Antibody substitutions against a Rhodoferax STAS/SEC14 domain-containing protein

Target, STAS/SEC14 domain-containing protein: MAYTINWERNGAYICYQDRVTFAEFMGAVLEIHADINYITTKYVIHDMLAASELDFSGLDMTAMVAHELGARFTNPGVRPAVVSSDPNMEASTRAFSDLTRLEVGFFSTVAQARAWVTAAPAQ

Starting antibody Fv, each chain numbered sequentially: VH: EVQLVESGGGLVQPGGSLRLSCAASGFTLGEYVIHWVRQAPGKGLEWVASIFSLTDRTSYADSVKGRFTISADTSKNTAYLQMNSLRAEDTAVYYCARLQIGWDGSVFFMVIDYWGQGTLVTVSS VL: DIQMTQSPSSLSASVGDRVTITCRASQSNIGNFLAWYQQKPGKAPKLLIYSVSNLQSGVPSRFSGSRSGTDFTLTISSLQPEDFATYYCQQTGSSFGATFGQGTKVELK

Predicted structure:
């Protein structure tokens, strides 16, 4: 299984592992956005530390942006965070944040991400 | 199949205005970031402005801020560059270009995959 | 702001020569966001290489790209007559901007 969704009291924590395709990543995102818990969700943490390979050859960035903007209409307060040790993933996260105008947190540890998503939002 | 066609270039006096058009075919323009890139005679490429209609986001080079406005009409599949307060140094061929976003096996990549043929703007008395 | 410094500004070479063009980024945090373009006189630029080293479809295998730190290199292993052109690198790390190198003109002889 490429990912596991763990619902928490105030958010979602997704653990990605092994090989993850774009279809599987989008599947996880859509599953979260369609869940009744999403209405009250404060954060989503994408933990990619155990993902040995990301295969996004099927990438549809326009669809990904559109789905994220639609989800923001339903719940505008969600804080997304990405956890990875890969500098290329950091650069990719910044590009996505630029495209969407969304603040997306990027961290090298889950503990850092949890501290950020539970802190009071910056202005 | 994918094409970008610029139009609206010409001769204009300093301080004048001109509006460039970039007509897209073979793809939905609003789904991509569109760049305007210019090239002065005998010089290199200079990015001018960008628009992403899906997020209603625009950006400008410092050299044109306050004078140029990028916009799009997605119903006409066309991007525009309104150029005001033109100066001699704005003389260039203006290209419109499509940003492609993809995956290289480890990270998103961004690259201009299609360019128009360009339209010449000459700012001269 | 990230600056791209391209060198040399021009070079003369013969058919069959190995040609190397270098582009240096002012910062190391640009990931693989670098592309190379070829432009012939009176024409729009054409994409050659994306993500440092990946050849665009239809580009001959004599073109290659590589990276060492902040230095990015375009190599033409055996120059052909159709390769006399101007080459540009581009930093692609921002969706809403583009930073080009100054260009390298490759001339016969």
């Amino acid at each position: 299984m490429a990912y596991t969704i763990n619902w928490e009291r105030n958010g979602a924590y997704i653990c990605y592992q092994d090989r993850v395709t774009f279809a599987e990543f989008m599947g996880a995102v859509l599953e979260i956005h369609a869940d009744i818990n999403y209405i009250t969700t404060k954060y989503v943490i994408h933990d990619m530390l155990a993902a040995s390979e990301l295969d996004f050859s099927g990438l549809d960035m326009t669809a990904m942006v559109a789905h994220e903007l639609g989800a923001r209409f339903t719940n505008p307060g969600v804080r997304p965070a990405v956890v990875s040790s890969d500098p290329n993933m950091e650069a990719s996260t910044r590009a996505f944040s630029d495209l969407t105008r969304l603040e997306v947190g990027f961290f090298s540890t889950v503990a850092q991400a949890r501290a950020w998503v539970t802190a009071a939002p910056a202005q | 199949e994918v094409q970008l066609v610029e139009s609206g270039g010409g001769l204009v006096q300093p301080g004048g205005s001109l509006r460039l058009s970039c007509a897209a075919s073979g793809f939905t323009l609003g789904e991509y970031v569109i760049h305007w890139v210019r090239q002065a005679p005998g010089k290199g490429l200079e990015w001018v402005a960008s628009i992403f209609s899906l997020t209603d986001r625009t950006s400008y080079a410092d050299s044109v801020k306050g004078r140029f406005t990028i916009s799009a009409d997605t119903s006409k599949n066309t991007a525009y560059l309104q150029m005001n307060s033109l100066r001699a140094e704005d003389t260039a061929v203006y290209y419109c270009a499509r940003l492609q976003i993809g995956w290289d096996g480890s990270v998103f990549f961004m690259v201009i995959d299609y360019w128009g043929q360009g339209t010449l703007v000459t700012v001269s008395s | 702001d990230i600056q791209m410094t391209q060198s040399p500004s021009s070079l003369s070479a013969s058919v069959g020569d190995r040609v190397t063009i270098t582009c240096r980024a002012s910062q190391s945090n640009i990931g693989n966001f670098l592309a190379w373009y070829q432009q012939k006189p009176g024409k729009a630029p054409k994409l050659l290489i994306y993500s440092v080293s990946n050849l665009q479809s239809g580009v001959p295998s004599r073109f290659s790209g590589s990276r060492s730190g902040t230095d990015f290199t375009l190599t033409i292993s055996s120059l052909q007559p159709e390769d006399f052109a101007t080459y540009y690198c581009q930093q692609t790390g921002s969706s809403f901007g583009a930073t080009f190198g100054q260009g390298t003109k490759v001339e016969l002889k």

All structures and binding changes here are computed predictions, unconfirmed by measurement.

Is VH E31Q, in CDR-H1, likely to hurt the interaction?

Result: No, predicted binding stays about the same. Both residues lie against target T62 and hydrogen-bond to it through their backbone, so the charge seems dispensable. The starting antibody remains the working design.

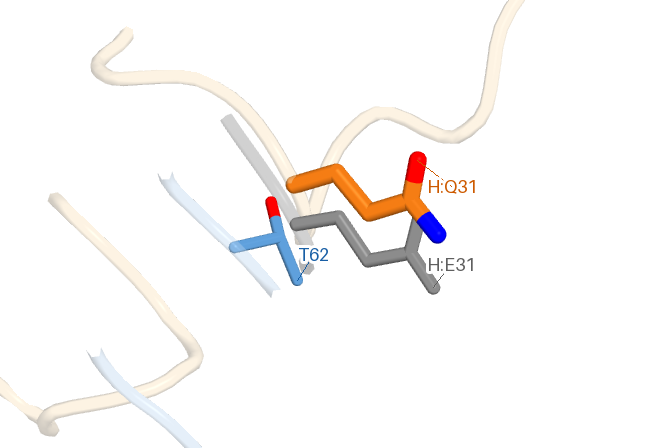
VH E31Q beside target T62, with the old side chain gray, the new one orange and the target blue. Throughout, dashed lines are the polar contacts of just the one model drawn; only those that persist from model to model count as bonds in the text.

Weaker or stronger: the design with VH F108L, in CDR-H3?

Result: Much stronger, by prediction, and the substitution is kept. Phenylalanine contacts target F56, L59, M61 and S92, whereas leucine sits against A91 and S92, its backbone hydrogen bond moving from S92 to N88. VH W103 gains a hydrogen bond to target S92, and VH T55 one to target R101. The smaller side chain may let the loops settle differently.

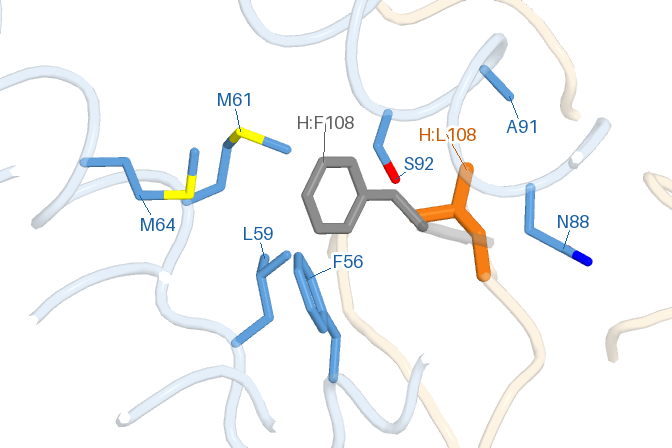
VH F108L among target F56, M61, N88 and S92.

Do VH E31V and L108F, with VL F96H, push predicted affinity up or down?

Result: Sharply down, so the working design stands. The substitutions undo the previous gain and alter residues touching target T62, D98 and L99. This design cannot be placed reliably on the target, leaving the cause open.

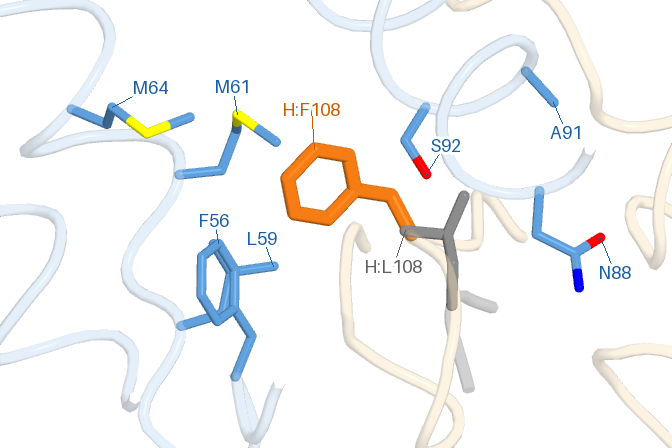
VH L108F with target M61, N88, A91 and S92.

Where does VH T55I with I101F and D104F belong: stronger, weaker or no change?

Result: A weaker predicted binder, which is set aside. In CDR-H2, isoleucine lacks threonine's hydroxyl, and the hydrogen bonds to target L99 and R101 disappear. VH F101 reaches beyond target M61 to V65 and L99, while VH F104 only grazes S57. VH W103 loses its bond to target S92, and new bonds elsewhere apparently do not compensate.

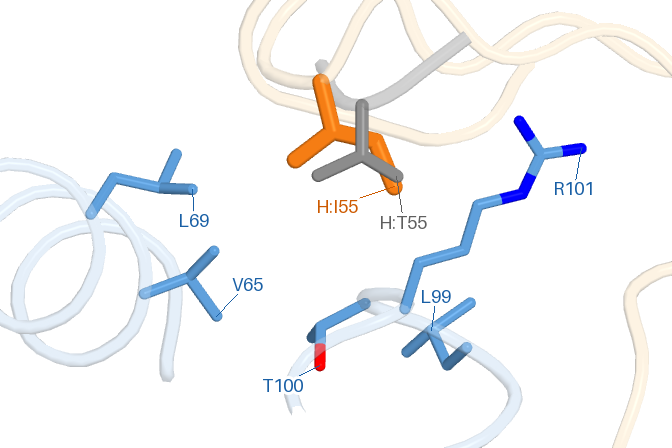
VH T55I near target L69, L99, T100 and R101.

Would VH E31D be expected to hurt the interaction?

Result: No, it probably stays the same, and the substitution is not kept. The shorter acid preserves both the packing and the backbone hydrogen bond with target T62, again suggesting a tolerant position.

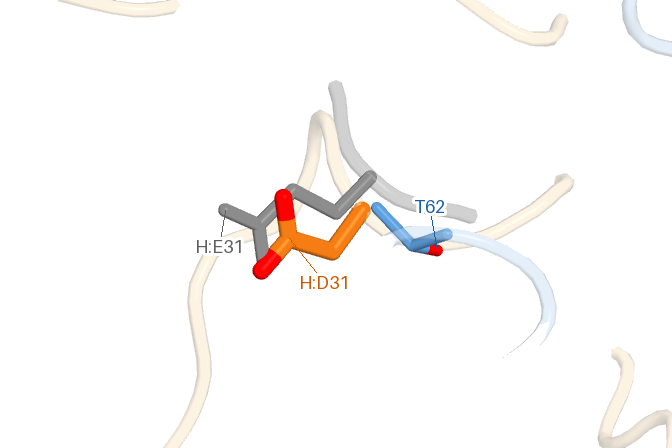
VH E31D beside target T62.

Weaker or stronger: the design with VH G105K, in CDR-H3?

Result: Neither, by prediction, so glycine stays. Lysine makes the same backbone hydrogen bonds to target loop residues F56 and S57, and its charged side chain finds no partner.

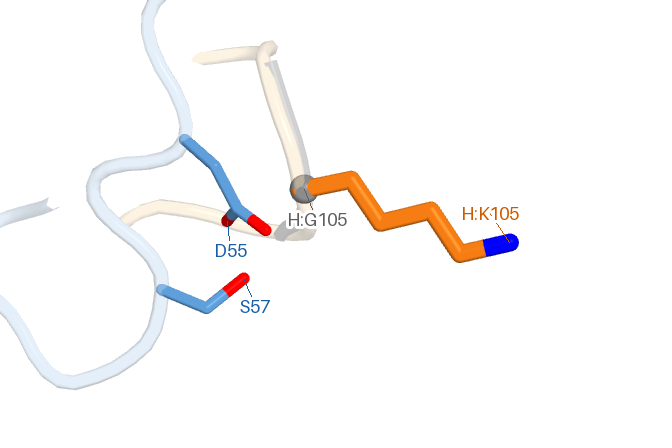
VH G105K near target D55 and S57.

Do VH F52L, L54D and L108P move predicted affinity up or down?

Result: Far down, and none is kept. In CDR-H2, L52 loses phenylalanine's packing against target V65 and L99, and D54 loses leucine's contact with target L69. VH P108 touches target N88 but no longer hydrogen-bonds to it. Lost hydrophobic contact and proline's constrained backbone could both contribute.

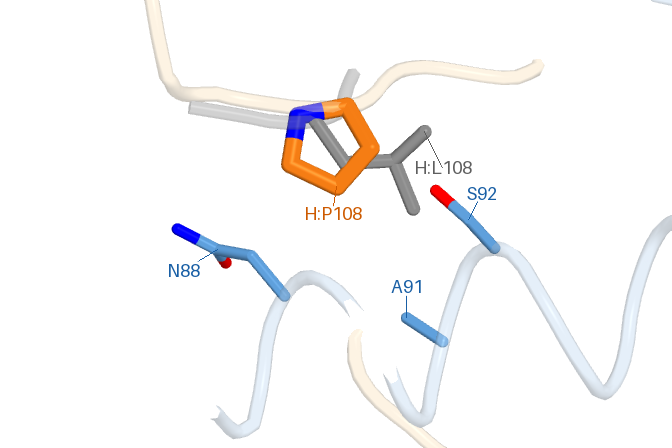
VH L108P with target N88, A91 and S92.

Which bin fits VH F52M and L108F with VL S95N: stronger, weaker or no change?

Result: A much weaker predicted binder, also discarded. The aromatic ring against target V65 and L99 is again removed, and the helpful VH leucine is reverted, while the replaced VL serine only brushes target A95 and D98. No dependable bound arrangement emerges to show which matters.

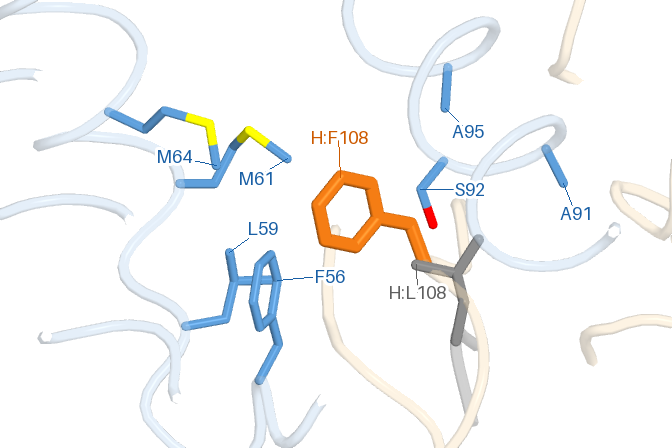
VH L108F among target F56, M61, S92 and A95.

Is VH T55E likely to hurt the interaction?

Result: No, it is predicted to help, and it joins the working design. Glutamate trades hydrogen bonds to target L99 and R101 for a salt bridge with R72 and packing against V65 and T100. The charge pair is a plausible reason, though other contacts shift too: VH I101 gains a backbone bond to target D60, and VH W103 reaches target F22.

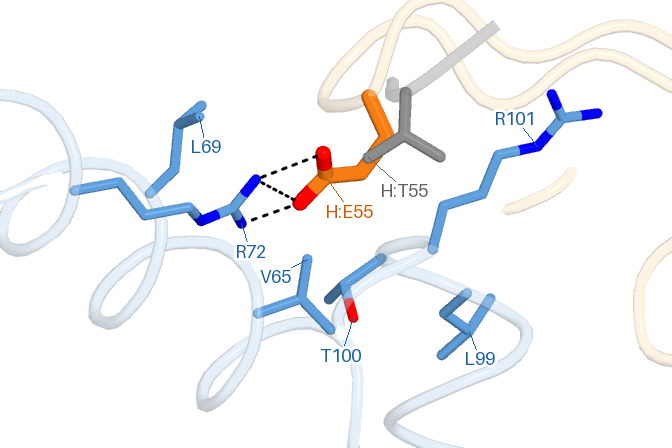
VH T55E with target V65, R72, L99 and T100.

Up or down: where do VH E31D, Q100Y and W103G take predicted affinity?

Result: Steeply down, so the working design is unchanged. In CDR-H3, tryptophan rests against target F22, F56, M61 and M64 and hydrogen-bonds to S92, whereas glycine merely skims the surface. That loss is the likeliest cause, since E31D was neutral alone, although VH Y100, which finds no stable contact, may contribute.

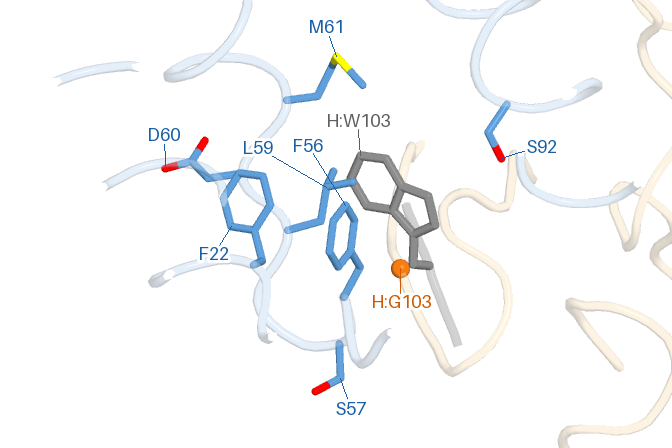
VH W103G among target F22, F56, M61 and S92.

How would you sort VH E31D and E55T with VL G93Y: stronger, weaker or no change?

Result: No change is predicted, and the set is not adopted. VH T55 gives up the salt bridge to target R72 but regains its bond to the L99 backbone. In CDR-L3, Y93 adds packing and hydrogen bonds with target R94. Gains and losses may cancel.

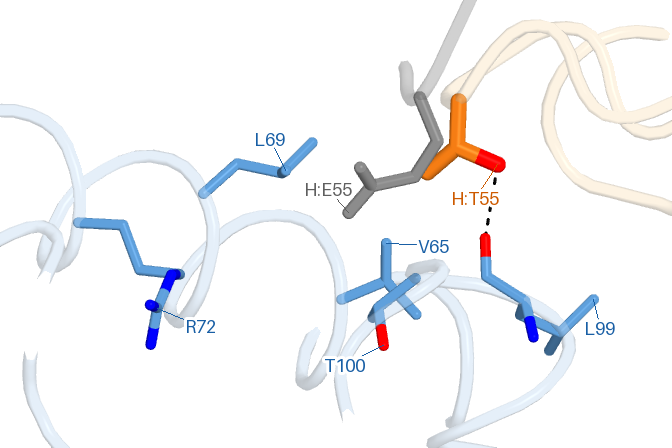
VH E55T near target R72 and L99.

Are VH W103R and G105P, with VL S95T, likely to hurt the interaction?

Result: Yes, the predicted harm is large, and all are dropped. The new contacts cannot be modelled with confidence. Arginine plausibly suits tryptophan's hydrophobic patch poorly, and proline, lacking an amide hydrogen, could disrupt backbone pairing with target F56. The VL substitution also alters a hydrogen-bond partner of target D98.

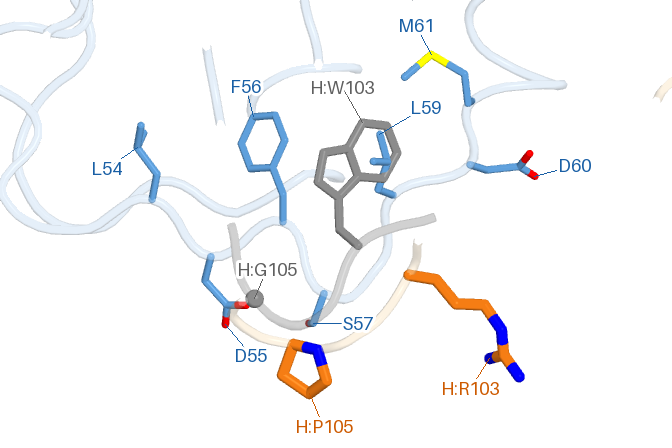
VH W103R and G105P beside target F56, S57 and M61.

Weaker or stronger: the design with VH L108F plus VL F33E and G93Y?

Result: Stronger, by prediction, and all three carry forward. By now VH L108 sits only loosely on the target. Phenylalanine lies along target helix residues N88, A91, S92 and A95, with a backbone bond to N88. VL Y93 meets target R94, while VL E33, in CDR-L1, grazes target A91. Better coverage of this helix may explain the gain, but no single substitution can claim it.

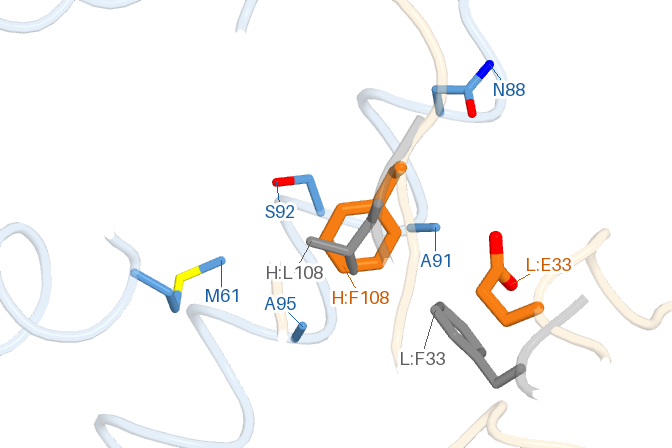
VH L108F and VL F33E with target N88, A91, S92 and A95.

Do VH S106D and F108W, with VL F96I, push predicted affinity up or down?

Result: Far down, and the working design stands. VH D106 keeps the backbone bond to target N88, and VH W108 extends to target L59 and M61. However, the bonds from VH W103 to target S92 and from VH G105 to target F56 vanish, perhaps through crowding. VL I96 also loses phenylalanine's contact with target L99.

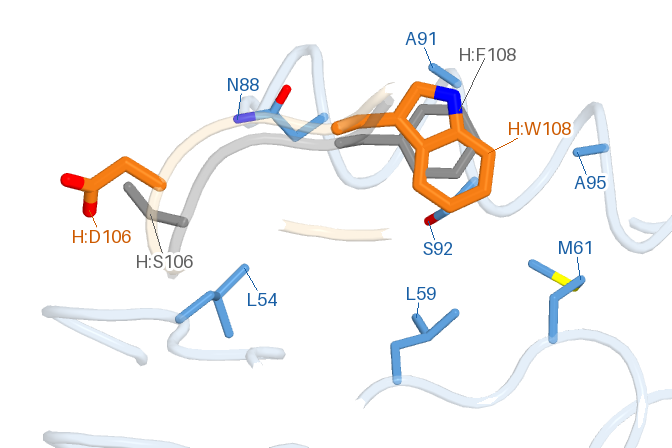
VH F108W and S106D near target L59, M61, N88 and S92.

Stronger, weaker or no change: where do VH V33I, I101F and F108L fall?

Result: A much weaker predicted binder, which is not kept. In CDR-H1, I33 gains packing against target L99, while VH F101 reaches nothing new. VH L108 loses target N88, A91 and A95, and VH W103 loses target N88, M89 and its bond to S92. Leucine's earlier advantage may depend on its neighbours.

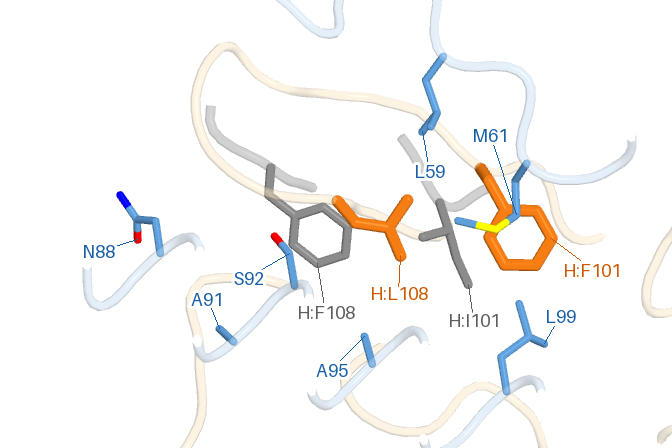
VH F108L and I101F among target M61, N88, S92 and L99.

Would VH E55R and S106A, with VL S94T, be expected to hurt the interaction?

Result: No, it probably stays the same, and nothing carries forward. VH R55 forfeits the salt bridge to target R72 but hydrogen-bonds to the T100 backbone. VH A106 retains the backbone bond to target N88, and VL T94 adds a bond to target D98, possibly offsetting the lost charge pair.

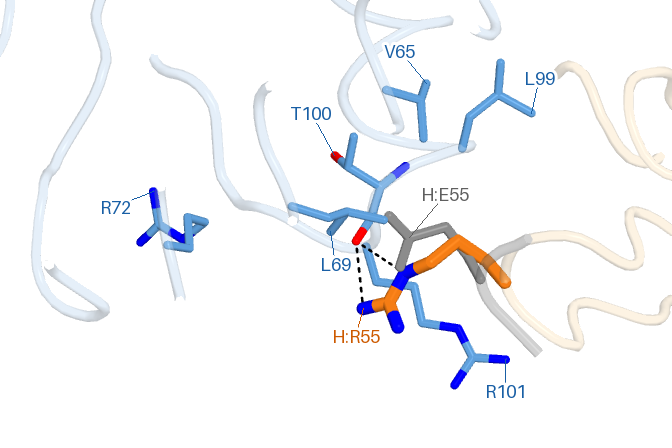
VH E55R with target L69, R72 and T100.

Could VH E31D, E55T and D104S together hurt the interaction?

Result: No, they are predicted to help, and all are kept. VH D31 holds target T62 as before, and VH T55 exchanges glutamate's contacts, including target R72, for a bond to the L99 backbone. VH S104, like aspartate, hardly meets target S57. These contacts do not explain the gain.

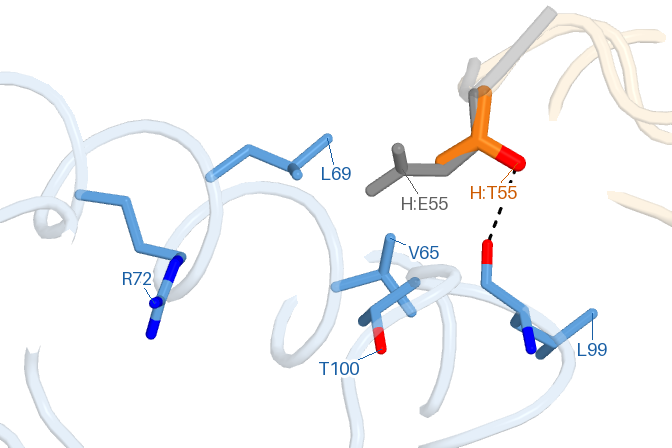
VH E55T beside target R72, L99 and T100.

This last design is the best overall, predicted to bind far better than the start. It carries VH E31D and D104S with VL F33E and G93Y, while VH T55 and F108 have returned to their starting identities.

Final sequence: VH: EVQLVESGGGLVQPGGSLRLSCAASGFTLGDYVIHWVRQAPGKGLEWVASIFSLTDRTSYADSVKGRFTISADTSKNTAYLQMNSLRAEDTAVYYCARLQIGWSGSVFFMVIDYWGQGTLVTVSS VL: DIQMTQSPSSLSASVGDRVTITCRASQSNIGNELAWYQQKPGKAPKLLIYSVSNLQSGVPSRFSGSRSGTDFTLTISSLQPEDFATYYCQQTYSSFGATFGQGTKVELK

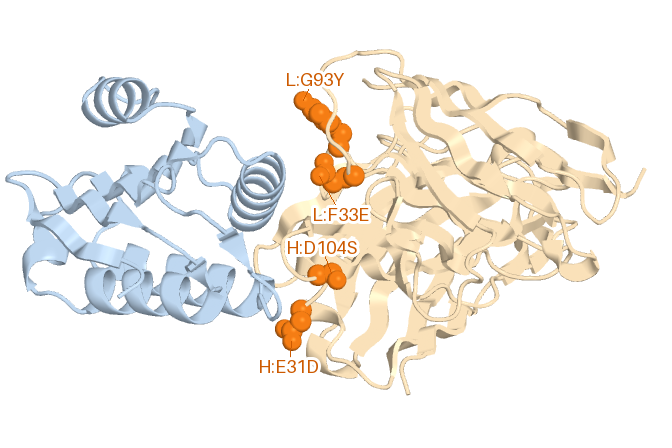
The final complex, with the target pale blue, the binder pale orange and side chains that differ from the start as orange spheres.

The predictions favor an interface built around CDR-H3. They prefer tryptophan at VH 103, covering target F56, L59 and M89 and hydrogen-bonding to S92. VH 105 and 106 supply backbone bonds to target F56, S57 and N88, and tolerate some side-chain variation. At VH 108, facing target N88, A91 and S92, they favor leucine or phenylalanine according to the surrounding sequence.

They also favor retaining the hydrophobic VH F52, L54 and I101 and VL F96 around target M61, V65 and L99. VH 55 does best with a polar side chain that finds a partner, such as threonine or glutamate, and VH 31 accepts glutamate, glutamine or aspartate. The changes to avoid are removing VH W103, placing proline at VH 105 or 108, enlarging VH 101 to phenylalanine or VH 108 to tryptophan, and replacing VH F52 or VL F96. Each of these appears only alongside other substitutions, so its individual cost is an inference.